# Designing a minibinder against a DUF6445 family protein from Xenorhabdus bovienii

Here is the target: MSYINEDVSASCPKPDGFAQGKFRIAVANDNEKRRDNVHVDQQKYSGIVYLAPNSLCKGGVAFYKHEKTGEIFFNKTVIQSEEFPTFGGDDFHKRVLSYFKDADNWEKIGEIPMRFNRAVIIMARVFHGSTGIFGDSMENGRLTQHFEFYTNDN

And here is the starting binder: LRIRIYFLGRAEDAPFSPPDGGENSPERKRKARELIERLREILSKPNITVEDLLEIMKILAELAEILNGSAREEGGGSEHSEPVFVIDLN

A model of the two together, with the target as the first chain:
């Protein structure tokens, strides 16, 4: 399938009500810091624009390799690897989340530093996470703008 | 220096360069060049609108598709490298 013949934003299912360019603010004592953990996303591509002033910027977005397999994508090789949570049971998704939170499973392989007005596009199924922790208010937190792109071959 | 491309998880012989053996290489290079020129035109504007930003992000996603995929899929195996595009907006 040729992606060039189809709009990257084309009609593969996406969450109802999603708006491109959604803003988010994160602060240092934010209980919803899932972006700071290693993770993957359901969309094919993620776009992010960093909007905090440069004087506040710390960290950025880091990329990781799965230690046991050497893979950078969430794929069958990772799922079938030793110690990856086995499918089944009421607590399966909790076991998967715990696996992703365990730093021993991941090797940091790179980081793009945050800067004001920096736009980054990544293939969202690579292992990644945010690395900056700063701010205590709407005025000095980590302000970002987000974009999600899906393809017809989801 | 406003557009930077990084490659993650590079194997020993990276396929991130357009393949030079297939008939699709020249077309993919031409399309990528067209997308880069469109991107430069938008970035040359003194003021980037919200619509411009969305177009920039869409162009970058299309470039990522060109670099990730040859026109043919190899199946469900892992990919050897992935581009990360970085643009510093004014």
């Amino acid at each position: 399938m040729s992606y060039i013949n189809e709009d990257v934003s084309a009609s593969c299912p996406k969450p109802d009500g999603f708006a491109q360019g959604k803003f988010r603010i994160a602060v240092a004592n934010d209980n919803e810091k899932r972006r700071d953990n290693v993770h993957v996303d359901q969309q094919k591509y993620s776009g992010i624009v960093y909007l905090a002033p440069n004087s506040l910027c710390k960290g950025g977005v880091a990329f990781y390799k799965h230690e046991k397999t050497g893979e950078i994508f969430f794929n069958k090789t990772v799922i079938q690897s030793e110690e990856f949570p086995t499918f089944g049971g009421d607590d399966f998704h909790k076991r998967v989340l715990s696996y992703f939170k365990d730093a021993d499973n991941w090797e940091k392989i790179g980081e793009i530093p945050m800067r004001f007005n920096r736009a980054v596009i990544i293939m969202a199924r690579v292992f990644h996470g945010s690395t900056g922790i700063f701010g205590d208010s709407m005025e000095n937190g980590r302000l970002t703008q987000h974009f999600e792109f899906y393809t017809n071959d989801n | 220096l406003r557009i930077r491309i990084y490659f993650l998880g590079r194997a020993e012989d990276a396929p991130f360069s357009p393949p030079d053996g297939g008939e699709n290489s020249p077309e993919r290079k031409r399309k990528a060049r067209e997308l880069i020129e469109r991107l430069r035109e938008i970035l040359s504007k003194p003021n980037i609108t919200v619509e411009d930003l969305l177009e920039i992000m869409k162009i970058l996603a299309e470039l990522a598709e060109i670099l990730n995929g040859s026109a043919r899929e190899e199946g469900g195996g892992s990919e050897h490298s992935e581009p990360v595009f970085v643009i510093d907006l004014n």

Every structure and outcome we discuss is computed, and none has been checked by experiment.

## 1. p.Glu65Ser

We begin in the binder's second helix with p.Glu65Ser, and computed binding holds steady. The glutamate forms a salt bridge with target Lys44 and both hydrogen-bonds to and rests against target Tyr45. Serine gives up the bridge but stays against Tyr45, with a backbone hydrogen bond, so the charge pair seems dispensable. The starting design remains our baseline.

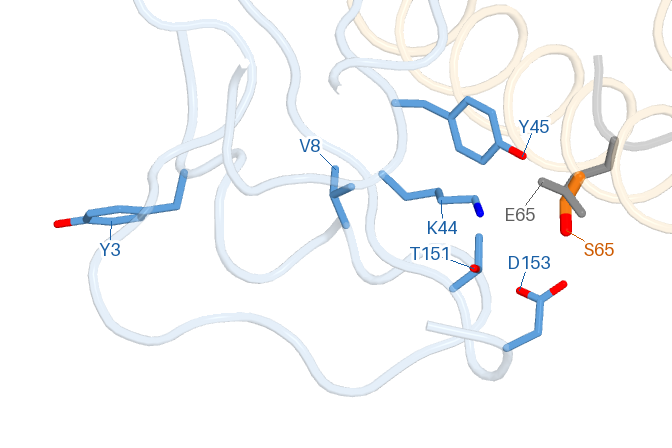
The p.Glu65Ser change beside target Lys44 and Tyr45, with the old side chain gray, the new one orange and target residues blue. Throughout, dashed lines are the polar contacts of just the one model drawn; a bond that most other predictions lack is treated as absent in the text.

## 2. p.Glu65Asp

At the same position, p.Glu65Asp comes out level in the prediction. Aspartate is one carbon shorter, yet it still pairs with target Lys44 and keeps the hydrogen bond and packing with Tyr45. The baseline stays.

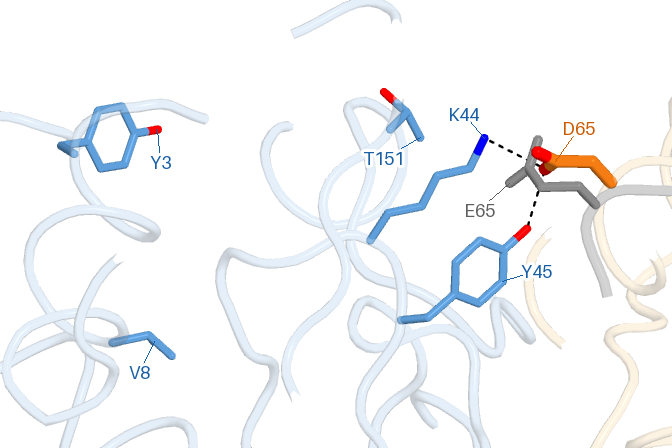
The p.Glu65Asp change near target Lys44 and Tyr45.

## 3. p.Lys31Arg and p.Ile87Val

Now take p.Lys31Arg with p.Ile87Val: computed binding goes up. Binder position 31, in the first helix, makes no lasting target contact either way. Position 87, in the third strand, keeps its backbone hydrogen bond to target Ala119. What is new is that binder Met57 reaches target Val49 and Ala119. The smaller valine may make room for that, though we cannot separate the two changes. Both enter the baseline.

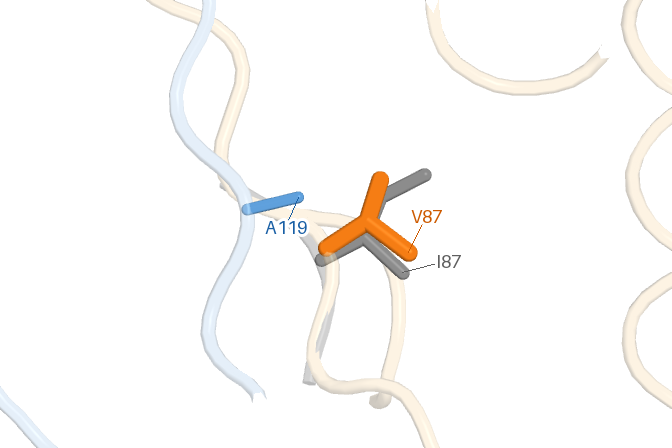
The p.Ile87Val change next to target Ala119.

## 4. p.Arg28Ala and p.Glu65Arg

Together, p.Arg28Ala and p.Glu65Arg leave computed binding about where it was. Binder position 28, in the first helix, stays off the target. Arg65 loses the salt bridge to target Lys44 and only grazes Tyr45, to which binder Asn68 also stops hydrogen-bonding. New packing, including binder Phe85 against target Ile121, may compensate. Even a charge reversal is tolerated here, but neither change is kept.

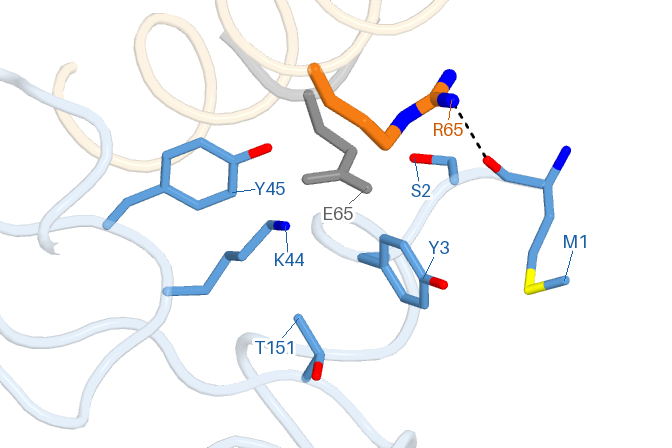
The p.Glu65Arg change near target Lys44 and Tyr45.

## 5. p.Asp13Asn and p.Asp88Trp

The next pair, p.Asp13Asn and p.Asp88Trp, is predicted to impair binding severely. Binder Asp13, in the second strand, has no regular target partner, whereas Asp88, in the third, forms a salt bridge with target Arg118. The variant has no reliable pose, so we cannot read its contacts. Trading that acid for a bulky neutral ring is the likelier cause, although this step does not isolate it.

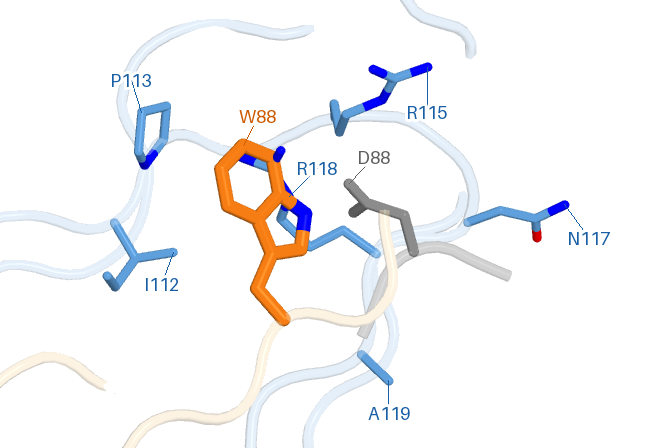
The p.Asp88Trp change, laid onto the earlier design's pose, near target Arg115 and Arg118.

## 6. p.Glu27Thr

With p.Glu27Thr, the design performs much like the baseline in silico. Neither side chain at this first-helix position holds on to the target. Elsewhere, binder Ala61 slips away from target Tyr45, at no apparent cost. We move on without the change.

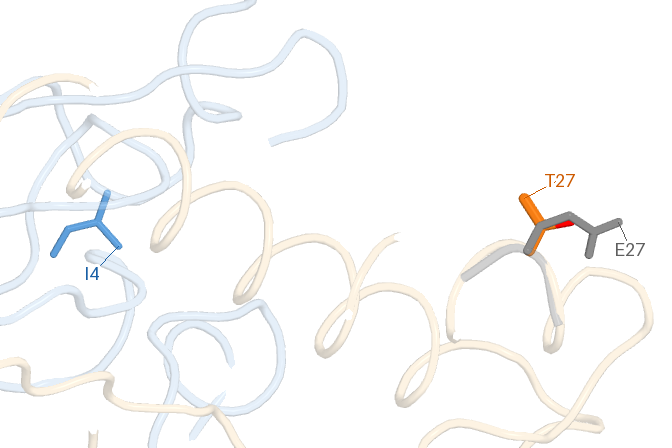
The p.Glu27Thr change, shown with target Ile4.

## 7. p.Val87Ala and p.Asp88Ser

Combine p.Val87Ala with p.Asp88Ser, and computed binding goes down sharply. In the baseline, these binder neighbours supply a backbone hydrogen bond to target Ala119 and the salt bridge to Arg118. No dependable pose emerges for the variant. Alanine favors strands less than valine does, and serine has no charge, so either could be responsible.

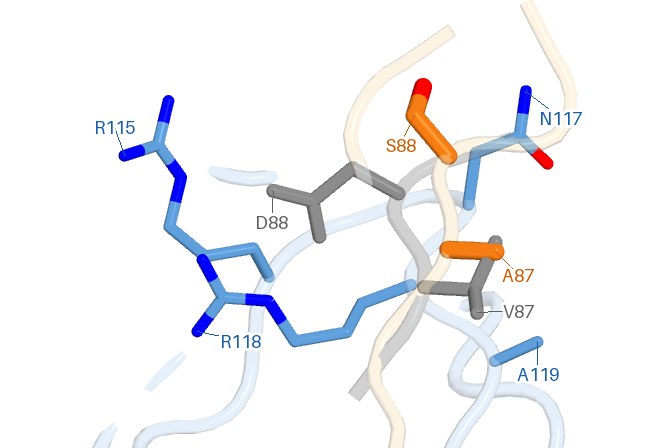
The p.Val87Ala and p.Asp88Ser changes near target Arg118 and Ala119.

## 8. p.Leu53Ile

Back in the second helix, p.Leu53Ile is predicted to make little difference to binding. Leucine lies against target Val49 and Phe147, while isoleucine keeps only Phe147. Binder Met57 shifts from target Val49 to Ile48. The hydrophobic patch appears to accept some rearrangement, and the baseline keeps leucine.

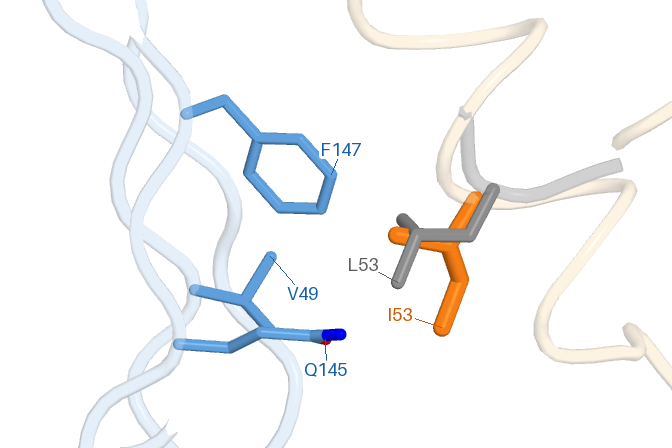
The p.Leu53Ile change beside target Val49 and Phe147.

## 9. p.Asp88Ile

On its own, p.Asp88Ile comes out far behind in the prediction, and the binder cannot be placed with confidence. Notice that this time the effect belongs to a single position. Isoleucine suits a strand well but cannot pair with the positive charge of target Arg118, which points to the lost salt bridge as the reason.

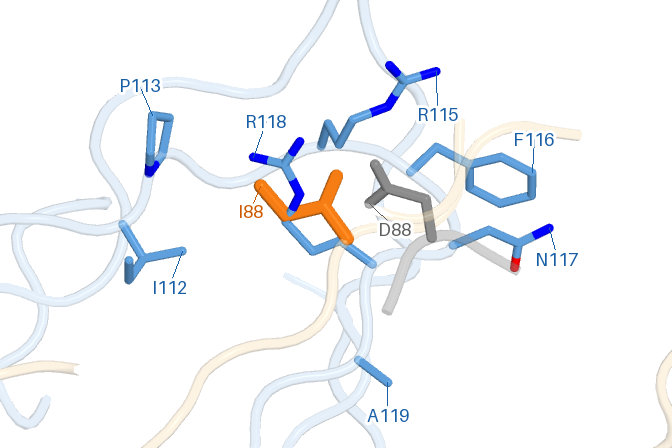
The p.Asp88Ile change, laid onto the earlier design's pose, near target Arg115 and Arg118.

## 10. p.Leu53Ala and p.Phe85Tyr

The design carrying p.Leu53Ala and p.Phe85Tyr underperforms by a wide margin in silico. Binder Leu53 normally covers target Val49 and Phe147, and Phe85, in the third strand, makes a backbone hydrogen bond with target Ile121. Alanine removes hydrophobic surface, while tyrosine adds a hydroxyl that may be hard to bury. Without a trustworthy pose or separate variants, we cannot divide the blame.

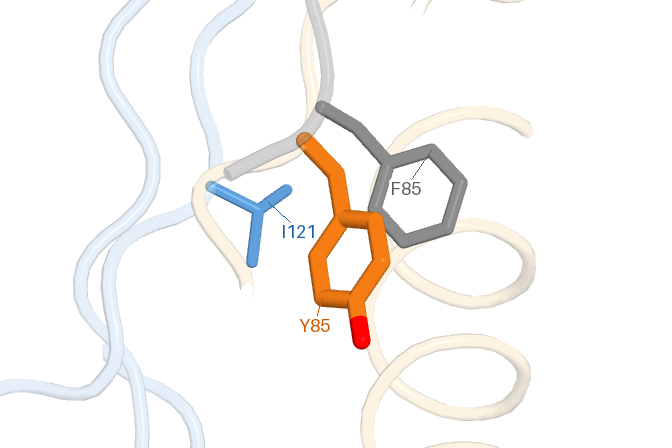
The p.Phe85Tyr change next to target Ile121.

## 11. p.Ile66Val and p.Leu89Lys

Next, p.Ile66Val plus p.Leu89Lys is predicted to diminish binding greatly. Binder Ile66, in the second helix, does not engage the target. Leu89, just past the third strand, leans on target Asn117 and shares a backbone hydrogen bond with it. The variant's placement is uncertain. Lysine may be unwelcome near the target's arginines, or the smaller valine may loosen the binder's own fold.

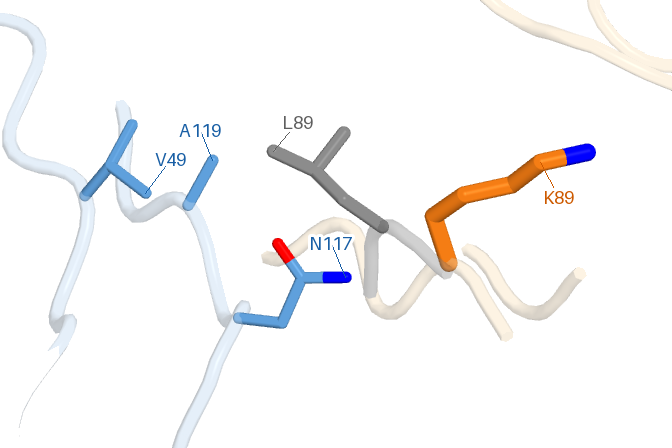
The p.Leu89Lys change near target Val49, Asn117 and Ala119.

## 12. p.Val86Ile and p.Asp88Asn

Here we have p.Val86Ile and p.Asp88Asn, and computed binding goes down steeply. Binder Ile86 sits against target Ile112 and Arg118, just as valine does. Asn88 still reaches Arg118, but through a hydrogen bond in place of the salt bridge. The binder's Met57 also loses target Val49, and its Asn68 loses Tyr45. Asparagine is nearly the shape of aspartate, which suggests that charge matters, though the second change clouds the comparison.

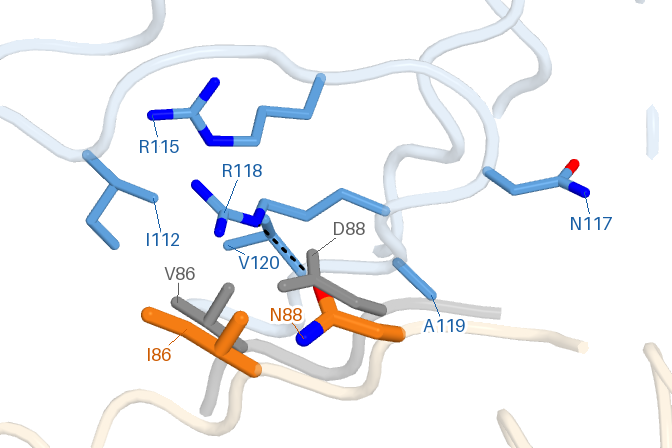
The p.Val86Ile and p.Asp88Asn changes near target Ile112 and Arg118.

## 13. p.Ala61Gly

Consider p.Ala61Gly, in the second helix, which is predicted to impair binding. The alanine methyl fits against target Tyr45 and Phe149, whereas glycine scarcely meets Tyr45. Binder Met57 also lets go of target Val49 and Ala119. Glycine probably leaves a gap and makes the helix more flexible, so we keep alanine.

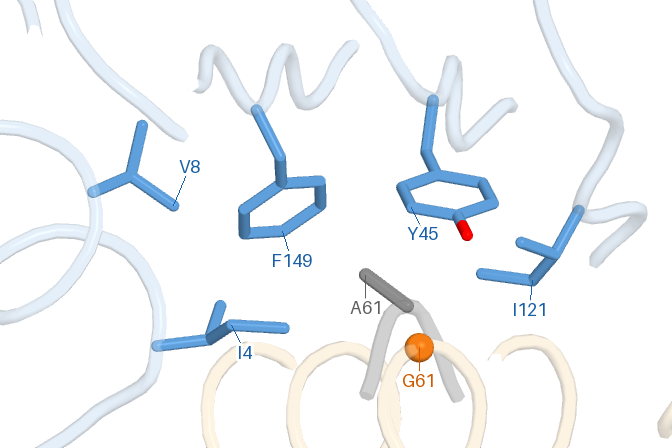
The p.Ala61Gly change beside target Tyr45 and Phe149.

## 14. p.Asp88Tyr

With p.Asp88Tyr alone, the design underperforms heavily in silico and finds no convincing pose. Tyrosine can hydrogen-bond, but it offers target Arg118 no negative charge. The replacements we have seen at binder position 88 differ in size and polarity, so their shared loss of charge is the simplest explanation.

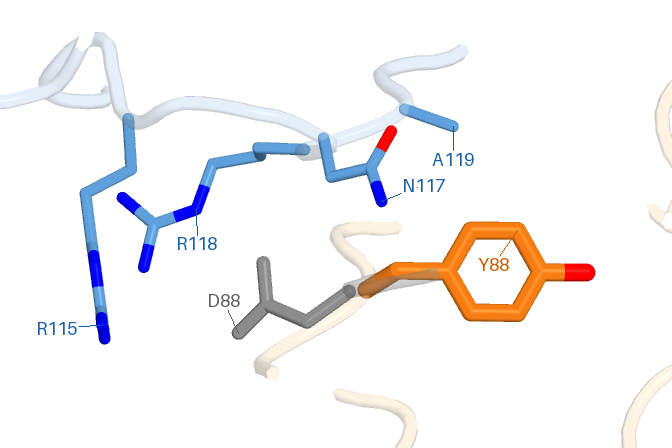
The p.Asp88Tyr change near target Arg115 and Arg118.

## 15. p.Arg28Asn and p.Leu53Glu

Paired, p.Arg28Asn and p.Leu53Glu come out behind in the prediction. Binder position 28 remains clear of the target. Glu53 leaves target Val49 and Phe147 for a salt bridge with Lys14 and a hydrogen bond with Gln20, and the pose shifts. Binder Leu54 loses target Gln20 and Phe147, and Met57 loses Gly47. The new polar bonds, even with fresh packing from binder Pro15 and Phe16, apparently do not repay those losses.

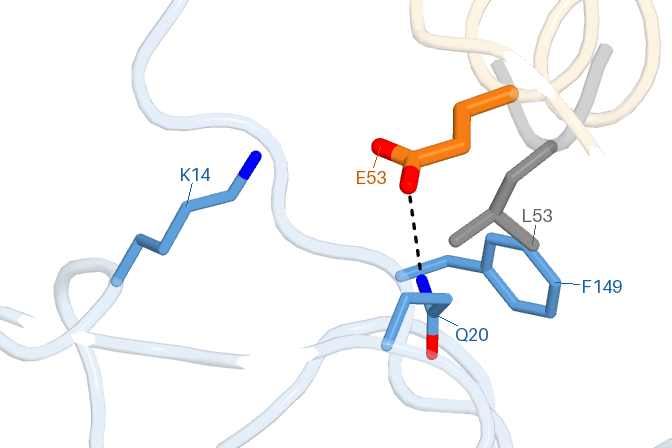
The p.Leu53Glu change near target Lys14 and Gln20, with the old binder laid onto the new pose.

## 16. p.Arg28Phe and p.Val87Tyr

For p.Arg28Phe with p.Val87Tyr, computed binding goes down a long way, leaving no credible pose. Binder Arg28 has no stable target contact to lose, but Val87 pairs its backbone with target Ala119. A large ring there might crowd the junction between the strands, although we cannot exclude an effect of Phe28. The baseline still dates from step 3.

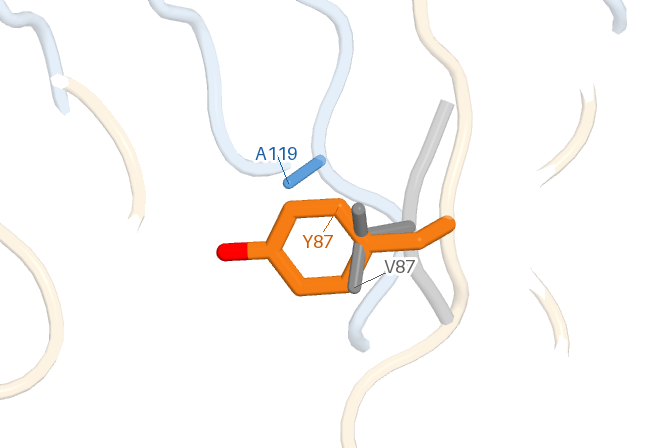
The p.Val87Tyr change next to target Ala119.

## 17. p.Val50Thr and p.Leu53Arg

In the second helix, p.Val50Thr and p.Leu53Arg are predicted to boost binding. Binder Val50 has no persistent contact, but threonine adds a hydroxyl and hydrogen-bonds to target Gln145. Arg53 trades target Val49 and Phe147 for packing against Leu51 and its own hydrogen bond to Gln145. Binder Asp88 also gains a salt bridge with target Arg115.

Compare this with Glu53: arginine's longer chain may let it pack while its tip reaches a polar partner. The credit belongs to the pair, and both join the baseline.

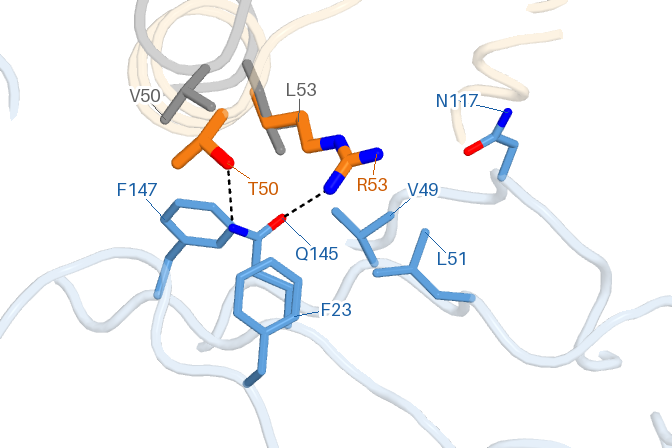
The p.Val50Thr and p.Leu53Arg changes near target Leu51, Gln145 and Phe147.

## 18. p.Met57Phe

Further along that helix, p.Met57Phe outperforms the baseline in silico. Methionine touches target Gly47, Ile48, Ala119, Ile121, Phe147 and Phe149. Phenylalanine keeps them all and adds Val49. Binder Thr50 and Arg53 now settle against target Phe147, though a few contacts lapse, including binder Ala61 with target Phe149. A broad, rigid ring plausibly fills this hydrophobic surface better than a flexible chain, and the change is kept.

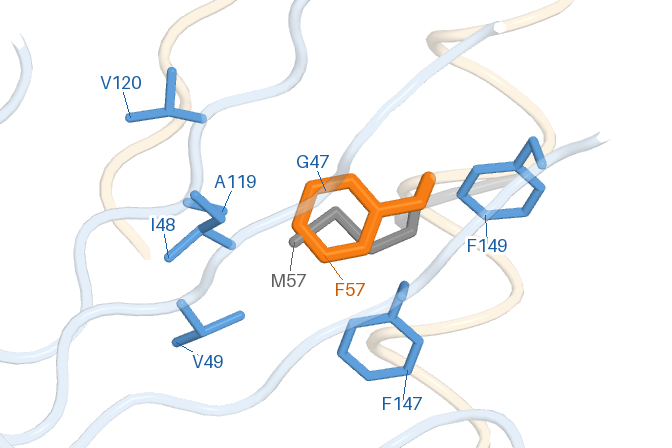
The p.Met57Phe change among target Gly47, Val49, Ala119, Phe147 and Phe149.

## What this target wants

Step 18 gives the best design overall, carrying p.Lys31Arg, p.Val50Thr, p.Leu53Arg, p.Met57Phe and p.Ile87Val. It comes out far ahead of the start in the prediction, with a confidently modelled interface.

Its sequence is: LRIRIYFLGRAEDAPFSPPDGGENSPERKRRARELIERLREILSKPNITTEDRLEIFKILAELAEILNGSAREEGGGSEHSEPVFVVDLN

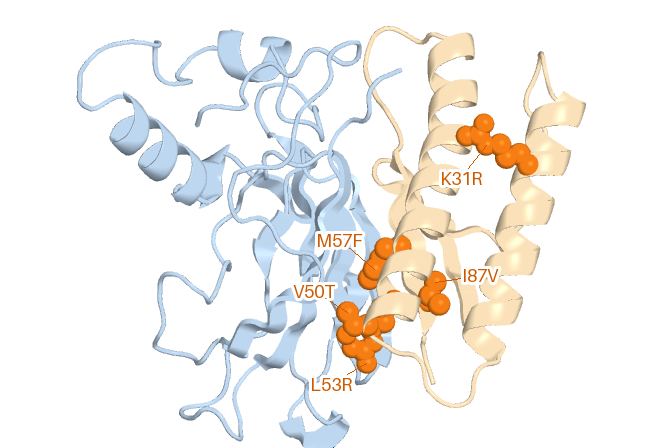
The final complex, with the target pale blue, the binder pale orange and side chains that differ from the start as orange spheres.

The predictions favor a binder strand whose backbone, at positions 85, 87 and 89, pairs with target Ile121, Ala119 and Asn117. Above all, they favor aspartate at binder position 88, facing target Arg115 and Arg118. Every variant that replaces it suffers a large predicted loss.

Beside that strand, they favor a helix with phenylalanine at 57 on the target's hydrophobic patch, alanine at 61 against target Tyr45, and threonine at 50 together with arginine at 53 reaching target Gln145. Binder position 65 is permissive despite its salt bridge.

They disfavor neutral residues at binder position 88 and glycine at 61. Alanine or glutamate at 53, tyrosine at 85, alanine or tyrosine at 87, and lysine at 89 also look best avoided, though each is seen only alongside another change.